User: Which surface of the target does the binder cover?

Expert: A mostly helical face of an Aphanomyces Complex 1 LYR domain-containing protein, mixing hydrophobic patches with charged side chains. All structures and binding outcomes here are computed, not measured.

User: Here is the target: MAAQTCMGLYRDVCRVAREFPPLMGKKIRFNAREIIRLRRHEQDPVKIKAYLRQGIDDLATLRLVAQTPSLVDAMDRKPQR

And the starting minibinder: MSKLEIIQAGIEALKELVKDLQSGMSLEDAMEKYNKKLEELMKDAIEYLIESDEDDEENFLLFLLFYASEDEVKEVLKEVKKAKKKRRQ

Modelled complex:
């Protein structure tokens, strides 16, 4: 259940990452993979549930950012001139 | 700070940025506050790298959320290498 949901969250994060400029999308995917990797040995059900809740909230934040082009542009540090 | 804590702090800074914008803060002010938080987080990342045997230092810095360009990462890696030499002496 928890492991299945964690993989579902990662997949959703990768889907959202496609809505960002390529480098920003890579940053999003890298951070998601590292969080999963660093937490992979957690067995406390209370902590696993808290991590899942945090991940759902993180995903919601990423979706709001993706829907805000002026914010995405401000965060994108590519040289423009 | 641990690697996980650094990554989480970057995400929390992003969440605060969104919350500030939703509360009516201008994009300019919200981004300035966000960037200051990321500057402090970069200091924490440098300290982590000096103390650790992280084998993918470049990718860690490059992909620490939305903060660093390749040029910035190269400069930071020079500082980390220099600091690791001092610790060996």
């Amino acid at each position: 259940m928890a492991a299945q949901t964690c993989m579902g969250l990662y997949r959703d994060v990768c889907r959202v990452a496609r809505e960002f400029p390529p480098l920003m999308g890579k940053k999003i995917r890298f951070n998601a993979r590292e969080i999963i990797r660093l937490r992979r040995h957690e067995q406390d059900p209370v902590k696993i549930k808290a991590y899942l809740r945090q991940g759902i909230d993180d995903l919601a934040t990423l979706r709001l950012v993706a829907q805000t082009p002026s914010l995405v542009d401000a965060m994108d540090r590519k040289p423009q001139r | 700070m641990s690697k996980l804590e650094i990554i989480q702090a970057g995400i929390e800074a992003l969440k605060e940025l969104v919350k500030d914008l939703q509360s009516g803060m201008s994009l300019e002010d919200a981004m300035e506050k966000y960037n200051k938080k990321l500057e402090e987080l970069m200091k924490d990342a440098i300290e982590y790298l000096i103390e650790s045997d992280e084998d993918d230092e470049e990718n860690f810095l490059l992909f620490l959320l939305f903060y660093a360009s390749e040029d910035e990462v190269k400069e930071v890696l020079k500082e980390v290498k220099k600091a690791k030499k001092k610790r060996r002496q």

What does K15Y+E72Q do to predicted affinity?

Expert: It lowers it. Binder K15, in helix 1, forms salt bridges with target D57 and D58, whereas tyrosine only touches T61. In helix 4, Q72 gives up the bridge to target R77. Either lost charge pair could matter.

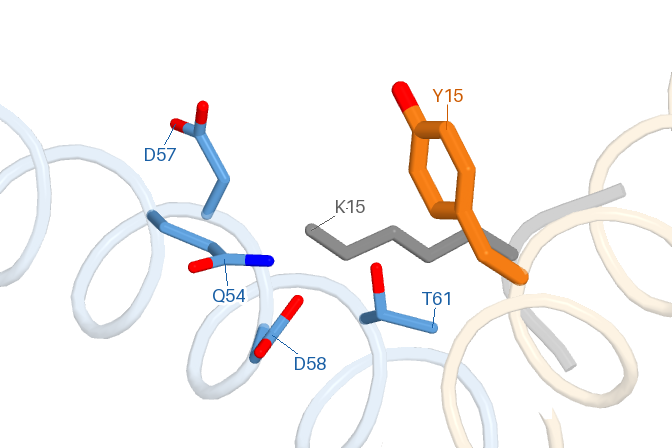
K15Y near target D57, D58 and T61, with the old side chain gray, the new orange and the target blue. These views use one predicted model apiece and draw its polar contacts as dashes; a bond that most other predictions lack is treated as absent in the text.

User: Should L14F+E72L be avoided?

Expert: Yes, predicted binding drops. In helix 1, phenylalanine extends the leucine's contact with target M75 to T61, L62 and V65. However, binder K15 loses touch with target D57, and L72 cannot bridge to R77. The ring may crowd its neighbours.

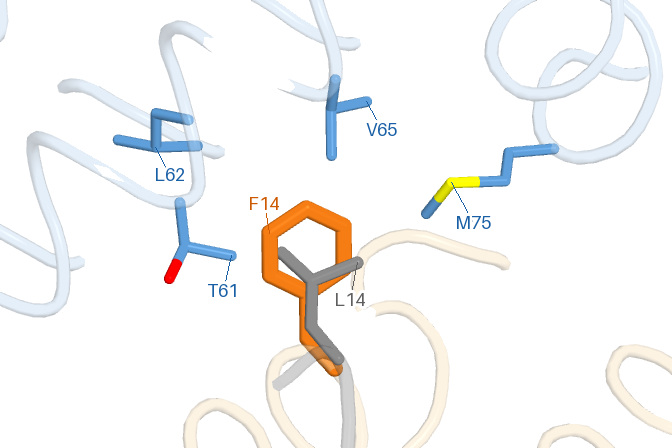
L14F beside target T61, L62, V65 and M75.

User: Is the effect of L14F+F66Y positive, negative or null?

Expert: Negative, in the prediction. Binder F14 makes the same wider contacts. In helix 3, F66 rests against target M24, I28 and M75, but tyrosine shifts to K27, adding a backbone hydrogen bond. Its hydroxyl may suit that greasy patch poorly.

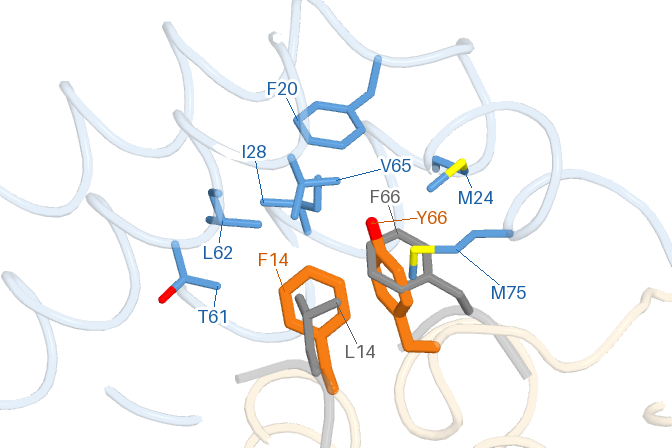
F66Y and L14F near target M24, I28, V65 and M75.

User: What does L4M+K15L do to modelled affinity?

Expert: It lowers it sharply. In helix 1, methionine keeps the leucine's contacts with target I35, L38 and R39. Binder L15 retains T61 but loses both aspartates, making the missing positive charge the likelier cause.

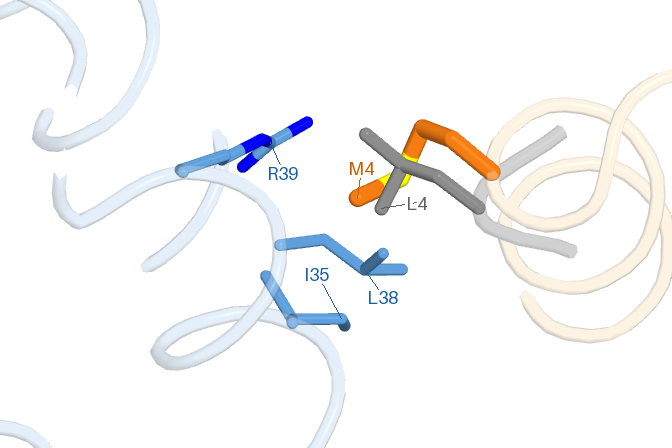
L4M against target I35, L38 and R39.

User: Should L27I+E72R be avoided?

Expert: Not necessarily; it's predicted to be neutral, so the starting design remains the running best. In helix 2, either side chain at 27 meets target S70, L71 and A74. Binder R72 loses the bridge to target R77, which suggests that bridge is dispensable and the earlier drops arise from the accompanying changes.

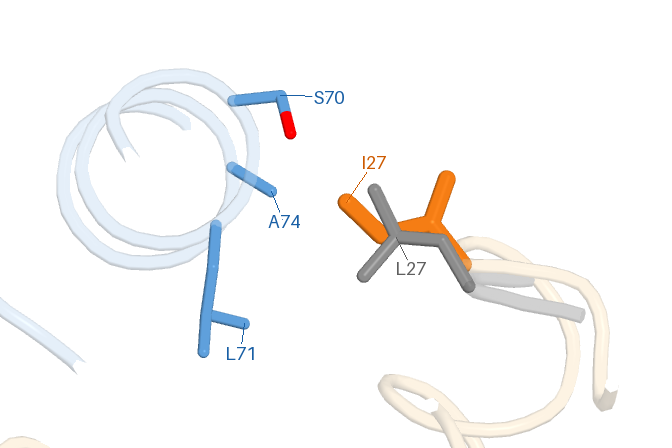
L27I against target S70, L71 and A74.

User: Is the predicted effect of E12T+L21I positive, negative or null?

Expert: Null, and the candidate is set aside. Both sit in helix 1. Binder E12 only grazes target Q54, so threonine has little to lose, and isoleucine preserves the hydrophobic contact with target L71.

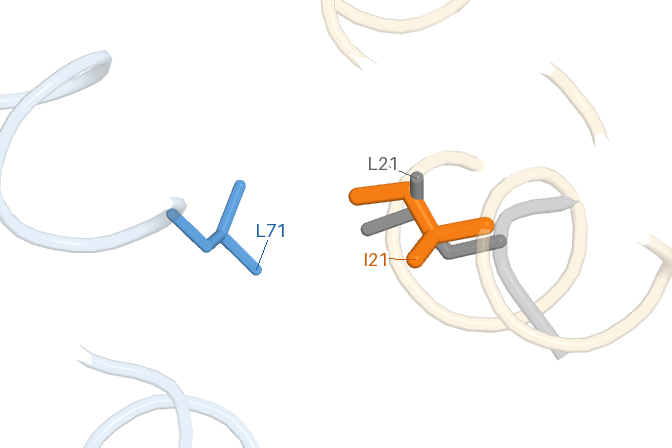
L21I beside target L71.

User: What does L21A+F63E do to affinity?

Expert: It's predicted to lower it. Alanine no longer reaches target L71. In helix 3, glutamate gains a salt bridge to target K26 and still touches F30, but loses the phenylalanine's K27 contact and backbone hydrogen bond to N31. The new charge pair apparently cannot make up for the lost hydrophobic bulk.

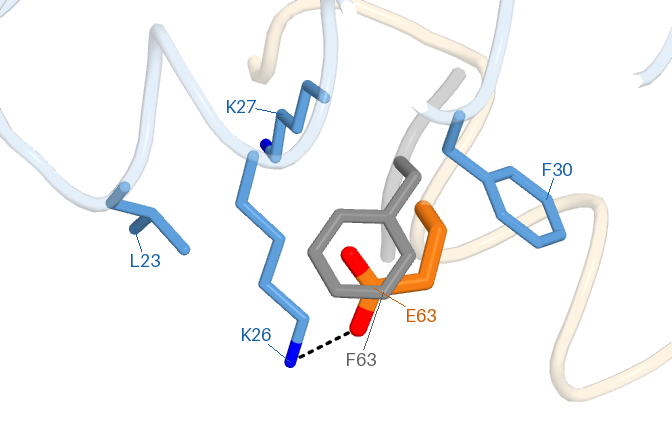
F63E near target K26, K27 and F30.

User: Should Q8R+L62E be avoided?

Expert: No, it boosts predicted binding and becomes the running best. In helix 1, Q8 only brushes target R39 and Q54; arginine lies against Q54 and bridges to D58, despite the like charge of R39 nearby. In helix 3, L62 hardly meets target K27, while glutamate pairs with K26. Both add complementary charges, so the credit can't be divided.

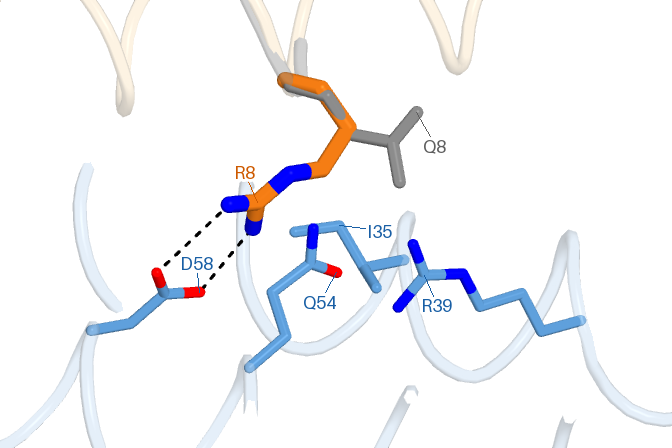
Q8R among target R39, Q54 and D58.

User: Is the effect of R8H+L14F positive, negative or null?

Expert: Strongly negative, by prediction. Histidine hydrogen-bonds to target R39 but forfeits the D58 bridge. Binder F14 adds target L62 to the T61, V65 and M75 that leucine now reaches, while binder K15 loses contact with D58. Disengaging that aspartate plausibly explains the fall.

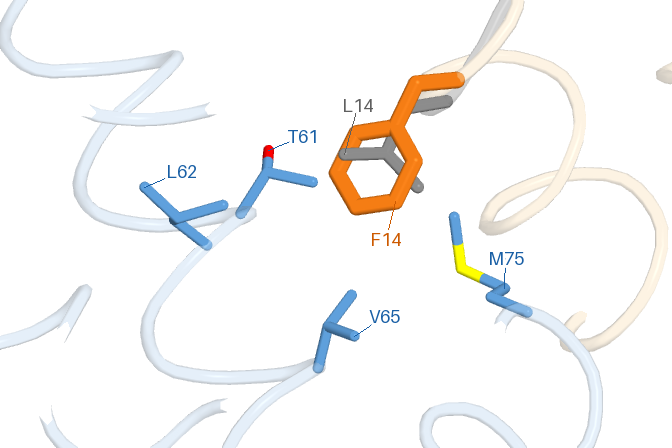
L14F among target T61, L62, V65 and M75.

User: What does N59E+A68G do to computed affinity?

Expert: Nothing meaningful, so neither change is kept. In helix 3, residue 59 still touches target F30, though glutamate brings a like charge near E34. Loop residue 68 merely skims the target either way, at K78 before and K27 after.

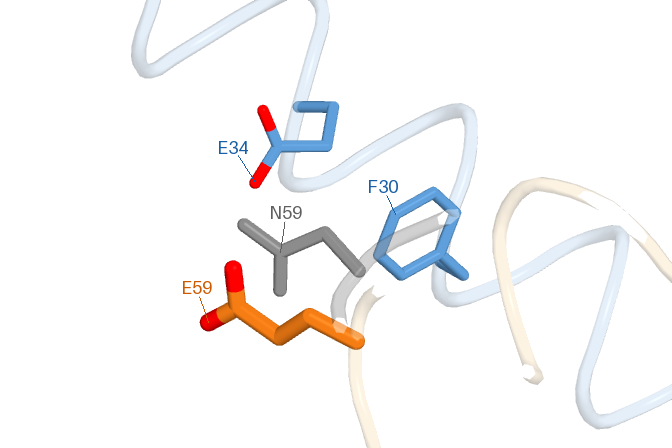
N59E near target F30 and E34.

User: Should D29E+S69P be avoided?

Expert: No, predicted binding improves, and this becomes the running best. Loop residue S69 scarcely reaches target K78, whereas proline nestles against K78 and P79 and may stiffen the loop. Binder E54 also gains a bridge to target R37. Residue 29, in helix 2, has no stable contact either way, so proline is the likelier contributor, though it isn't tested alone.

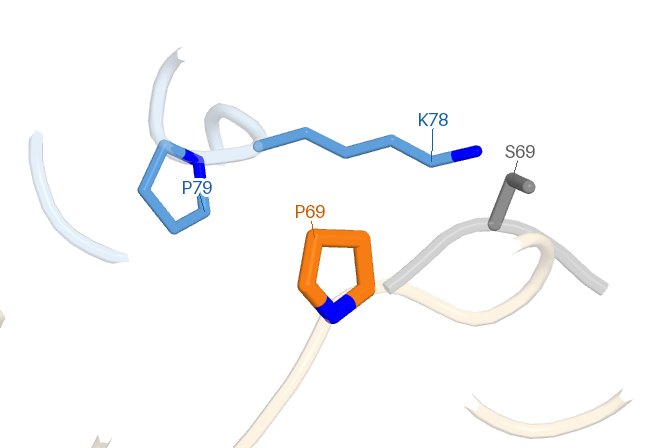
S69P beside target K78 and P79, with the old binder laid onto the new pose.

User: Is the modelled effect of N59D+P69F positive, negative or null?

Expert: Negative. Aspartate still meets target F30, and phenylalanine still meets K78 and P79, so those contacts don't explain it. Binder L65 loses its backbone hydrogen bond to target K27, perhaps reflecting a looser loop, although binder E62 gains a bridge to K26.

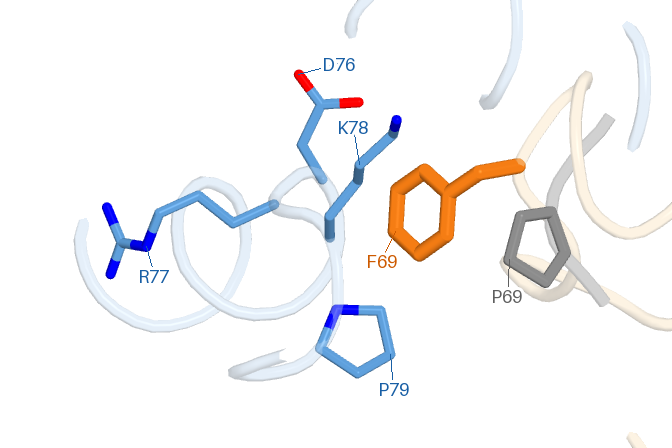
P69F beside target K78 and P79.

User: What does E62Q+L65M do to affinity?

Expert: Predicted affinity holds steady, and the running best stands. Binder E62 now bridges to target R33; glutamine drops that bridge but stays against K26 and F30. In helix 3, methionine keeps the backbone bond to target K27 and adds contacts with L23 and K27, for no net gain.

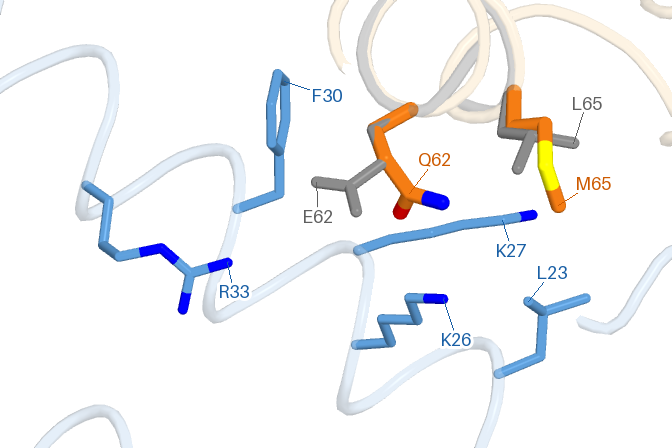
E62Q and L65M near target L23, K26, K27, F30 and R33.

User: Should E62Q+L65E be avoided?

Expert: Not necessarily; it's neutral in the prediction, though not carried forward. Binder Q62 loses target R33 and K26, keeping only F30, so the charge at 62 looks optional. Binder E65 retains the bond to target K27, and a backbone interaction could explain why such different side chains are tolerated.

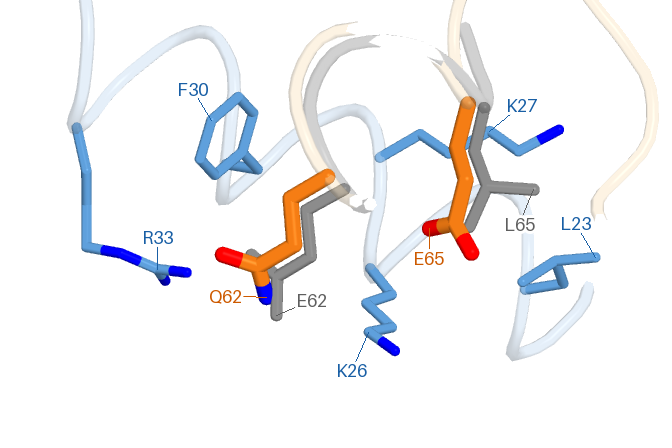
E62Q and L65E near target K27, F30 and R33.

User: Is the predicted effect of K3R+Q22A positive, negative or null?

Expert: Negative. Both are in helix 1. Arginine keeps the lysine's bridge to target E34 and contact with L38, but fits less closely against E34. The bridge from binder E54 to target R37 goes, as does binder N59's contact with F30. Alanine loses only a glancing touch on target L64, so the bulkier arginine seems the likelier cause.

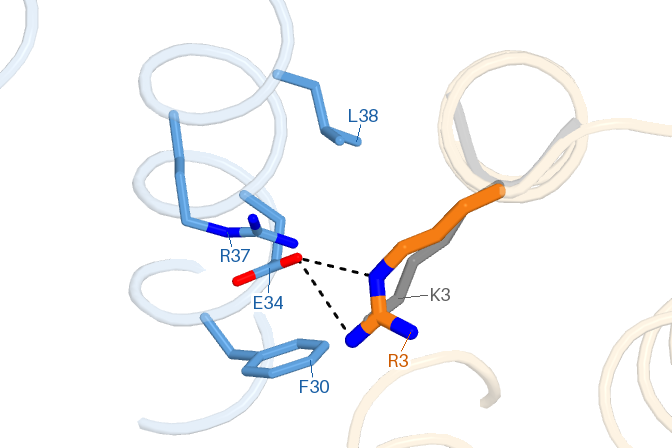
K3R near target E34, R37 and L38.

User: What does R8S+V18F do to predicted affinity?

Expert: It lowers it greatly. Serine is too short and uncharged to replace the arginine's contacts with target Q54 and D58. In helix 1, V18 lightly touches target T61, L64 and V65; phenylalanine settles on L64, while binder L14 loses T61. As with histidine at 8, a large drop accompanies the missing D58 bridge, though crowding may contribute.

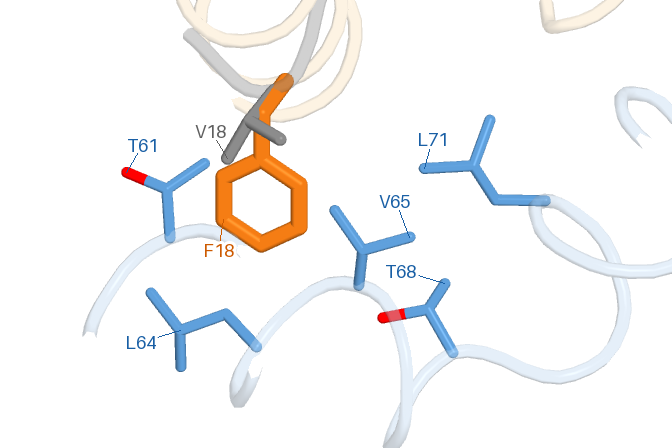
V18F near target T61, L64 and V65.

User: Should K3H+K15E be avoided?

Expert: Yes, predicted binding drops steeply. Histidine still touches target E34 and L38 but loses the E34 bridge, and binder E54's bridge to R37 disappears too. Glutamate at 15 replaces the bridges to target D57 and D58 with a negative charge near D58, probably repelling it.

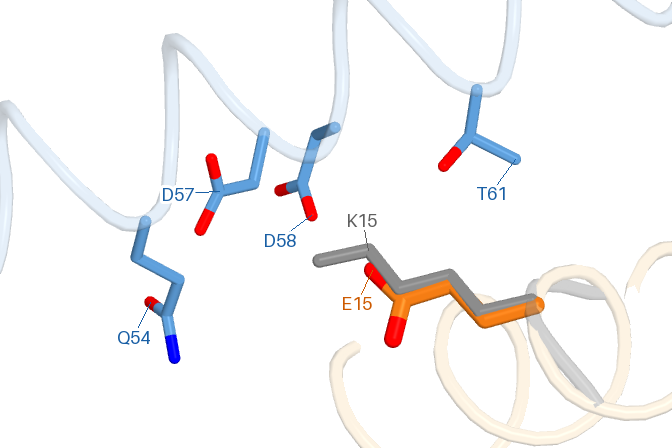
K15E facing target D57, D58 and T61.

User: Which design comes out best, and what does this target want?

Expert: The best carries Q8R+D29E+L62E+S69P and is predicted to bind far better than the start, with a confidently modelled interface: MSKLEIIRAGIEALKELVKDLQSGMSLEEAMEKYNKKLEELMKDAIEYLIESDEDDEENFLEFLLFYAPEDEVKEVLKEVKKAKKKRRQ

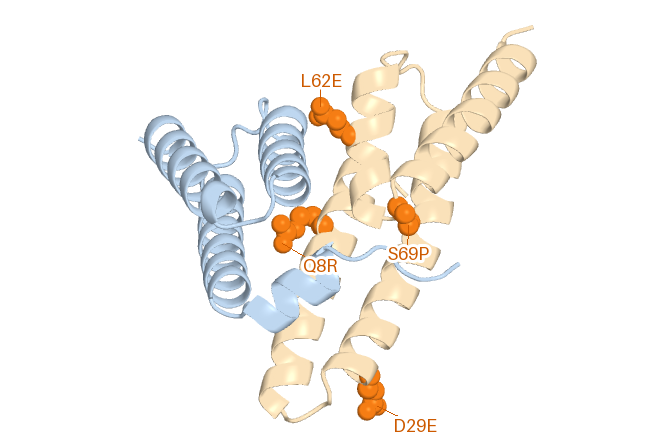
The final complex, with the target pale blue, the binder pale orange and side chains that differ from the start as orange spheres.

The predictions favor positive charges on helix 1 facing the target's acids: R8 for D58, K15 for D57 and D58, and lysine at 3 for E34. They also favor aliphatic binder residues at 4 for target I35 and L38, at 14 for V65 and M75, and at 21 and 27 for L71. Phenylalanines at binder 63 and 66 and proline at 69, against target K78 and P79, are worth keeping. Binder positions 62, 65 and 72 look more forgiving.

Since changes come in pairs, individual effects remain inferences. Still, the predictions argue against removing the positive charge at 8 or 15, putting large rings at 14, 18 or 69, or shrinking 21 to alanine. Extra contacts don't appear to pay when they come with the loss of a salt bridge to target D58.